Designing an antibody Fv against ribosomal protein bL17

A strand glutamate stood out in the binding site, offering both a backbone to pair with and a charged side chain. It belonged to the target, bL17, a protein of the bacterial large ribosomal subunit.

Target sequence: MKNRKLGRDSAHRKALLRNLSTSLIVHGRIETTEKKAMELRSVADKLVTLAKRGDLHARREAAKIVFNVVADEKTGQTALQKLFDEVGPKYADRNGGYTRVIKTEMRRGDAAPMAIIEFV

Starting Fv: VH: EVQLVESGAEVKKPGASVKVSCKASGYTFTDYAMHWVRQAPGQRLEWMGWIKPHSGETKYSQKFQDRVTITRDTSASTAYMELSSLRSEDTAIYYCARLDLIPVITGDGITKRLKDYWGQGTLVTVSS VL: QSALTQPASVSGSPGQSITISCTGTSSDIGGGNLVSWFQQHPGKAPKLMLYDVSKRPSGVSSRFSGSKSGNTASLTISGLQAEDEADYYCSSYASDYTVVFGGGTKLTVL

In silico complex, binder last:
């Protein structure tokens, strides 16, 4: 039995990771706390691996994580479409390690270490 | 560390063209847009355009779109700005810059941050 | 190109506070565009001092603060020092990466 005690904090963490993942796909990079950036690395690797497969099952699995938001207002491209049409092909020749985490400055007032996570 | 190193100063005659280079190091060149900004002596900063090095996509200021061409060489991690049909009022310092608009997501809110990196500037003098 | 309007110059004495205004429209300063301020000393590249109206990058003194009301953004420098003498530019950064700068303000420290 895992996650037995994950009530409200688990739902909030899940929603945050989905927002972070979606924003990373749309913008190519985001800044968050170092802890969240490290957690996001494994999620991003999974999403890129799914995007490289490109089949219906992969799209359904990615859709459980990536929100259905517009990534490019000019074309109407969604974040999920961008993941599969742009991000996946970009890393076709790479096996793992699709993101990097760069430490930046501490956030004032709460002392949380900050980092940028970005696609390599 | 991120560094943007521009080519040396140039002296040109009216009607000629100039091509300024901007060599990037300390980051993955293809992942970030490169902007070009100029400044005539004693005048305001003027945004000229950007390039997305991965795709080669560009966007130009309406003022410059007929005379400016921004390109890159991804293998050399270098962006270029070429300005044609030079006039005396094109005498200026030409900067390359990263002006990164970064989403910041730390809790329930999403904000944006601007992160800047500038080249040292290239003086282009246009005189008869 | 639409420029953001700034006063041509402002002056102050060491230790005083000064404010530089930046006025645009409802489609830029008054809208969703990211508002920033750059400092430029003679012969040097610009340096970001404030972004998203009031936020400071690492290494920028808390003497620099910012606000926005309607279509007007303001940069305030408190405890004015000699090294604050420079040109100051506001900017509007749109979602398509289009940038507009203000006309610039020369700050003189007397």
């Amino acid at each position: 039995m895992k996650n037995r005690k994950l009530g409200r904090d688990s739902a909030h963490r899940k929603a945050l990771l989905r927002n972070l993942s979606t924003s990373l796909i749309v913008h190519g990079r985001i800044e968050t706390t170092e802890k969240k950036a490290m957690e996001l690395r494994s999620v991003a690797d999974k999403l890129v691996t799914l995007a490289k497969r490109g089949d219906l099952h992969a799209r359904r699995e990615a859709a459980k994580i990536v929100f259905n938001v517009v990534a490019d207002e000019k074309t109407g491209q969604t974040a999920l479409q961008k993941l599969f049409d742009e991000v996946g092909p970009k890393y076709a020749d790479r096996n793992g390690g699709y993101t990097r985490v760069i430490k930046t400055e501490m956030r004032r007032g709460d002392a949380a270490p900050m980092a940028i996570i970005e696609f390599v | 560390e991120v560094q943007l190193v521009e080519s040396g100063a140039e002296v040109k005659k009216p009607g000629a063209s100039v091509k300024v280079s901007c060599k990037a190091s300390g980051y993955t060149f293809t992942d970030y847009a490169m902007h070009w900004v100029r400044q005539a002596p004693g005048q305001r900063l003027e945004w000229m355009g950007w390039i997305k090095p991965h795709s080669g996509e560009t966007k130009y200021s309406q003022k410059f779109q007929d005379r400016v061409t921004i390109t890159r060489d991804t293998s050399a991690s270098t962006a270029y700005m070429e300005l044609s049909s030079l006039r005396s009022e094109d005498t200026a310092i030409y900067y390359c810059a990263r002006l990164d608009l970064i989403p910041v997501i730390t809790g329930d809110g999403i904000t944006k941050r601007l992160k800047d990196y500038w080249g040292q500037g290239t003086l282009v003098t246009v005189s008869s | 190109q639409s420029a953001l309007t700034q006063p041509a110059s402002v002056s102050g004495s060491p230790g005083q506070s000064i404010t530089i205004s930046c006025t645009g429209t409802s489609s830029d300063i008054g809208g969703g565009n990211l508002v920033s301020w750059f400092q430029q000393h003679p012969g040097k590249a610009p340096k970001l001092m404030l972004y998203d109206v009031s936020k400071r990058p690492s290494g920028v003194s808390s003497r620099f603060s910012g606000s926005k009301s309607g279509n007007t953004a303001s940069l305030t420098i408190s405890g004015l020092q000699a090294e604050d003498e420079a040109d100051y530019y506001c900017s509007s950064y749109a979602s398509d990466y289009t940038v507009v700068f203000g006309g610039g303000t020369k700050l003189t420290v007397l």

Structures and outcomes alike came from computer prediction, and nothing was measured at the bench. Numbering is sequential along each chain.

At the start, heavy-chain CDR-H3 lay along that glutamate, target E31. Heavy-chain P103 and I105 hydrogen-bonded to its backbone, while heavy-chain R113 paired with its charge. Each mutant was built on the best design so far, called the parent.

1. Heavy-chain I110E changed a CDR-H3 residue that had no lasting contact with the target. Computed binding went down sharply. The mutant could not be placed reliably, and direct contacts did not explain why; the isoleucine may have supported the loop's shape.

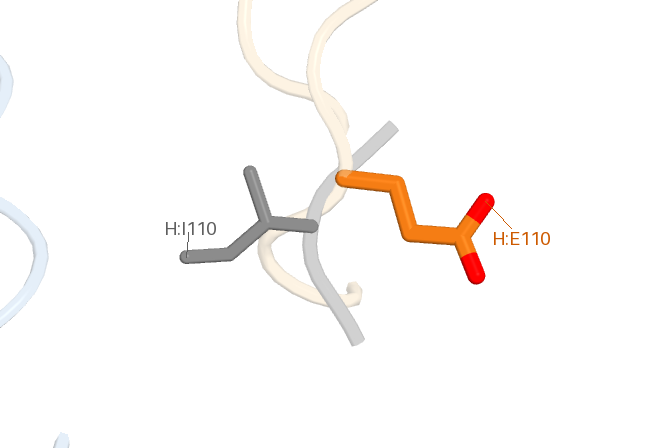
Heavy-chain I110E, with the old side chain gray and the new one orange; target residues, blue in the close-ups, were too distant to draw here. Only one of the repeated predictions is pictured each time, with dashes for its possible hydrogen bonds; only those that persist from model to model count as bonds in the text.

2. Heavy-chain K59R/V104I altered a CDR-H2 lysine without steady target contact and a CDR-H3 valine that rested against target E31. This was a far poorer predicted binder, with no dependable pose. Both mutations were chemically conservative, and neither could be blamed individually.

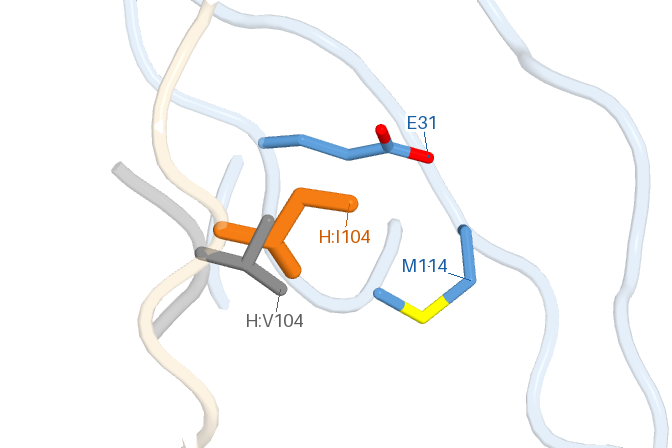
Heavy-chain V104I beside target E31 and M114.

3. Heavy-chain D100R reversed the charge of a CDR-H3 residue that formed a salt bridge with target R29. The mutation was predicted to be severely damaging, and the complex became uncertain. An attraction had probably given way to repulsion between two arginines.

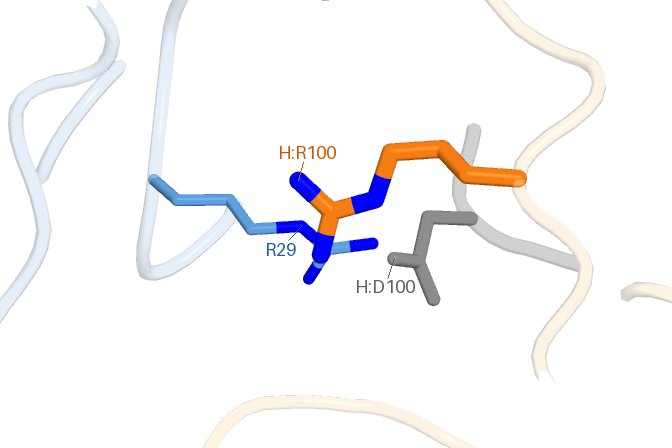
Heavy-chain D100R, overlaid on the parent's pose, with target R29.

4. Heavy-chain D100N/light-chain S58K neutralized the same aspartate and replaced a CDR-L2 serine that touched target E105 and made a backbone hydrogen bond with it. Computed binding fell steeply, leaving no trustworthy arrangement. Losing the bridge to target R29 would fit both mutants at heavy-chain D100, although the new lysine could also have contributed.

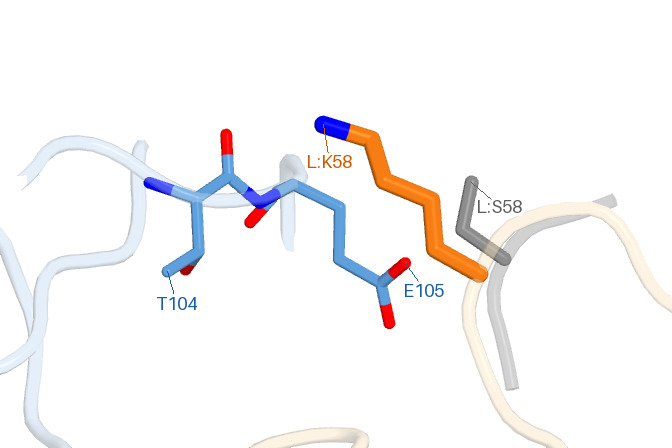
Light-chain S58K, overlaid on the parent's pose, with target T104 and E105.

5. Heavy-chain H54F put phenylalanine in place of a CDR-H2 histidine that had no consistent target partner. It was predicted to boost binding greatly, and this mutant became the parent. The ring lay against target R100 and V120, and the pose shifted. Heavy-chain T30 gained a backbone hydrogen bond to target R100, while heavy-chain D31 moved its salt bridge from target K90 to R100 and met target I102. Heavy-chain Y32 lost its packing with target R29 and its hydrogen bond to target E118. The nonpolar ring likely suited the surface formed by the valine and the arginine's hydrocarbon stem.

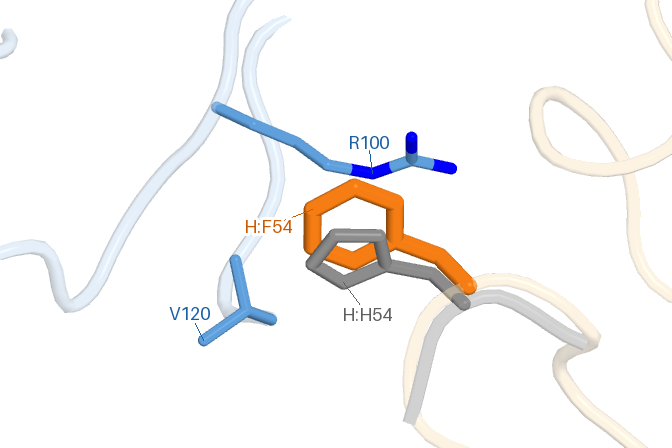
Heavy-chain H54F with target R100 and V120, the earlier binder overlaid on the mutant's pose.

6. Heavy-chain I102V shortened a CDR-H3 side chain nestled among target R29, E31 and I116. The mutation was predicted to be tolerated, without gain, so the parent stayed. Valine still reached target E31 and I116 and exchanged R29 for I30, apparently an equivalent fit.

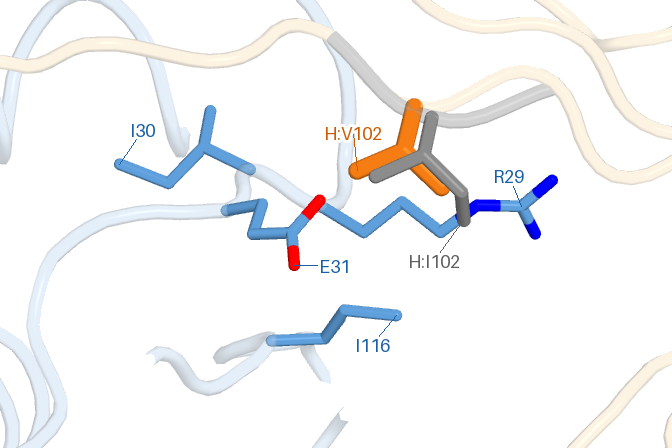
Heavy-chain I102V among target R29, I30, E31 and I116.

7. Light-chain Y93P replaced a CDR-L3 tyrosine that only grazed target R29. A much poorer predicted binder resulted. Proline made no lasting contact, and the pose shifted: heavy-chain T30 and D31 let go of target R100, and several starting contacts returned, including the bridge from heavy-chain D31 to target K90. The effect was probably indirect, since removing the ring or constraining the backbone could have reshaped neighboring loops.

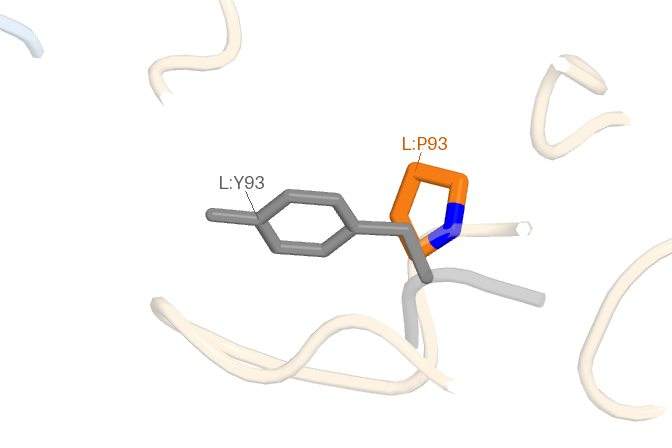
Light-chain Y93P, the earlier binder overlaid on the mutant's pose, with no target residue near enough to draw.

8. Heavy-chain P103S/V104K changed adjacent CDR-H3 residues. The proline contacted target H27 and I30 and paired with the backbone of target E31, on which the valine leaned. Together the mutations were predicted to diminish binding drastically, and no convincing pose emerged. Serine may have offered too little nonpolar surface, or lysine may have fitted badly despite the nearby glutamate.

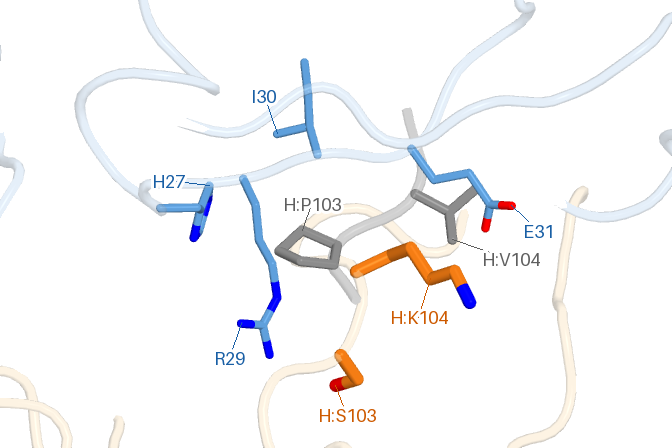
Heavy-chain P103S/V104K, overlaid on the parent's pose, with target H27, R29, I30 and E31.

9. Heavy-chain R113G removed the CDR-H3 side chain that formed a salt bridge with target E31. Computed binding dropped far below the parent's, and the Fv's position became uncertain. The lost charge pair was the simplest explanation, though glycine could also have loosened the loop.

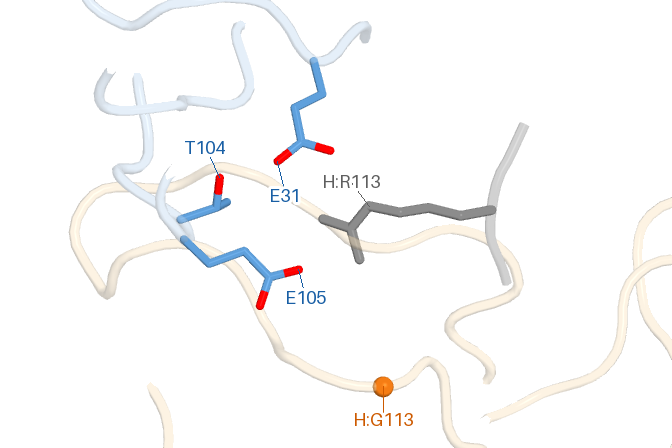
Heavy-chain R113G, overlaid on the parent's pose, with target E31, T104 and E105.

10. Heavy-chain I102D introduced an acid where isoleucine touched target R29, E31 and I116. It was predicted to be highly damaging, with no reliable complex. Unlike valine, aspartate presumably sacrificed hydrophobic packing while bringing a negative charge close to target E31.

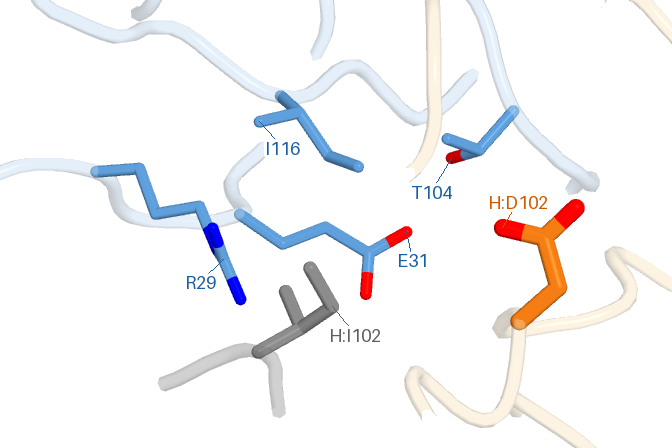
Heavy-chain I102D, overlaid on the parent's pose, with target R29, E31, T104 and I116.

11. Heavy-chain P103I/I105V replaced both residues that paired with the backbone of target E31. The proline also touched target H27 and I30, and the isoleucine target L20 and I30. The mutant was a better predicted binder and became the parent. All those contacts persisted, and backbone hydrogen bonds formed from heavy-chain V105 to target T32 and from heavy-chain D31 to target R29, although heavy-chain I102 left target I116. The branched side chains may have seated the loop better along the strand, but their separate contributions were unknown.

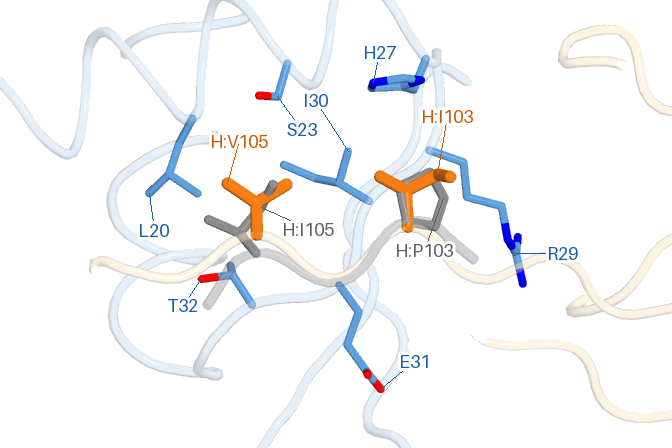
Heavy-chain P103I/I105V with target L20, S23, H27, R29, I30, E31 and T32.

12. Heavy-chain V104E placed a glutamate where valine rested on target E31. Computed binding held about level, and the parent was kept. The glutamate touched target E31 and M114 and formed a salt bridge with target R107. That gain may have been offset by repulsion from target E31 and by two lost contacts: heavy-chain I103 with target I30, and heavy-chain V105 with target T32.

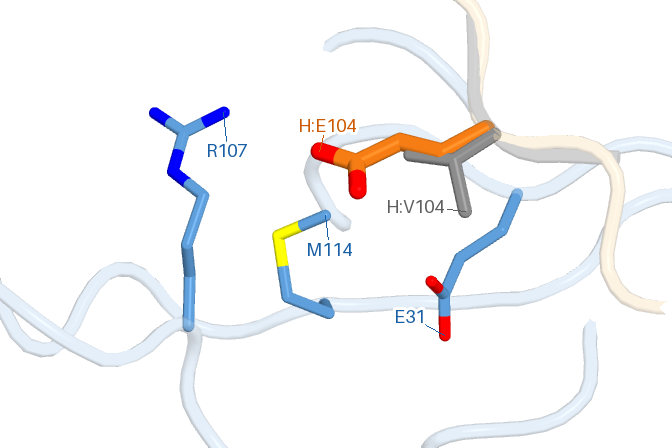
Heavy-chain V104E with target E31, R107 and M114.

13. Heavy-chain Y32V removed a CDR-H1 ring that by now only brushed target R29, T104 and I116. The mutation was predicted to be neutral and was not carried forward. Valine faintly touched target R29, light-chain Y97 gained contact with target H27, and heavy-chain D31 lost its bridge to target R100. Neither the ring nor that bridge appeared essential in this pose.

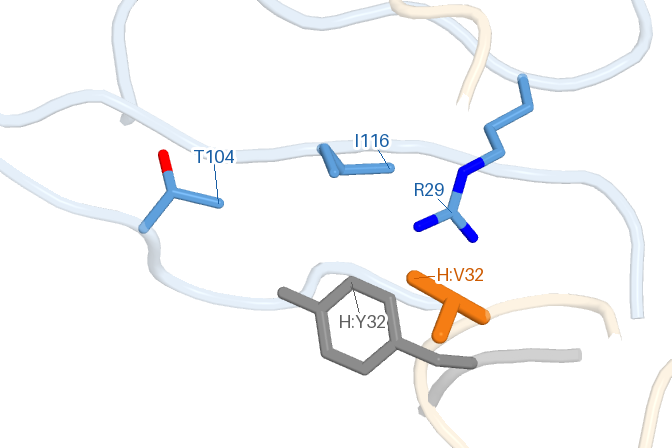
Heavy-chain Y32V near target R29, T104 and I116.

14. Heavy-chain F54L exchanged the ring lying against target R100 and V120 for an aliphatic side chain. Predicted binding was essentially unchanged, so the parent remained. Leucine contacted only target R100, suggesting that nonpolar packing there mattered more than aromaticity or reaching target V120.

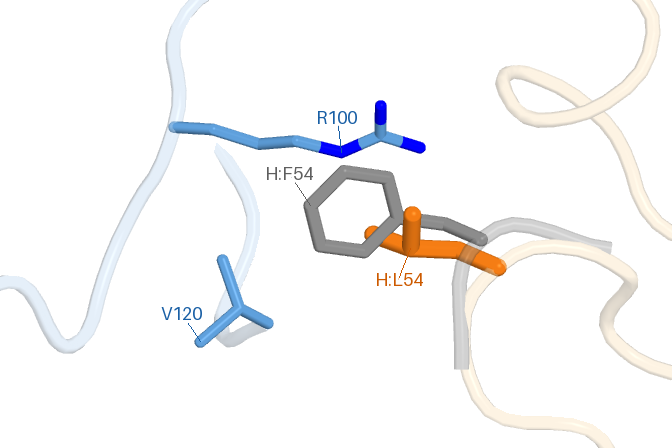
Heavy-chain F54L with target R100 and V120.

The best design was mutant 11, carrying heavy-chain H54F/P103I/I105V. It was a far better predicted binder than the starting Fv, with a confidently modelled interface.

Final Fv: VH: EVQLVESGAEVKKPGASVKVSCKASGYTFTDYAMHWVRQAPGQRLEWMGWIKPFSGETKYSQKFQDRVTITRDTSASTAYMELSSLRSEDTAIYYCARLDLIIVVTGDGITKRLKDYWGQGTLVTVSS VL: QSALTQPASVSGSPGQSITISCTGTSSDIGGGNLVSWFQQHPGKAPKLMLYDVSKRPSGVSSRFSGSKSGNTASLTISGLQAEDEADYYCSSYASDYTVVFGGGTKLTVL

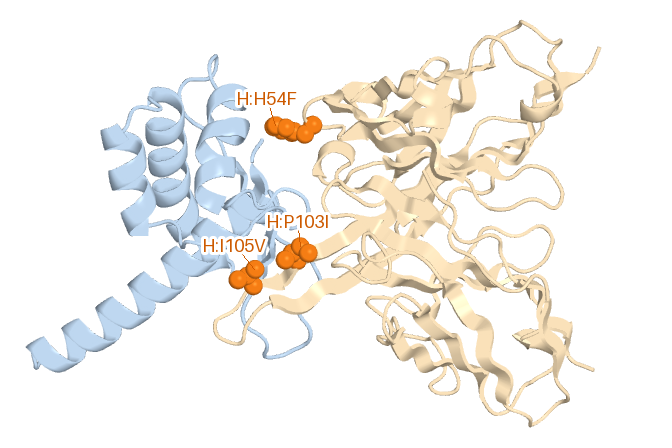
The final complex, with the target pale blue, the binder pale orange and the side chains of heavy-chain H54F/P103I/I105V as orange spheres.

Overall, the predictions favored a CDR-H3 that paired with the backbone of target E31 and covered target L20, H27 and I30 with nonpolar side chains. Heavy-chain I103 with V105 was the best combination tried. Heavy-chain position 102 suited isoleucine or valine, while 104 accepted valine or glutamate. The largest predicted gain came from a hydrophobic residue at heavy-chain position 54 against target R100, where phenylalanine and leucine served similarly.

The predictions also favored keeping heavy-chain R113 opposite target E31, and keeping heavy-chain D100, though its bridge to target R29 belonged to the starting pose. They argued against acids at heavy-chain positions 102 and 110, proline at light-chain position 93, and the heavy-chain pairs K59R/V104I and P103S/V104K. Loop residues with little or no target contact were not necessarily free to change.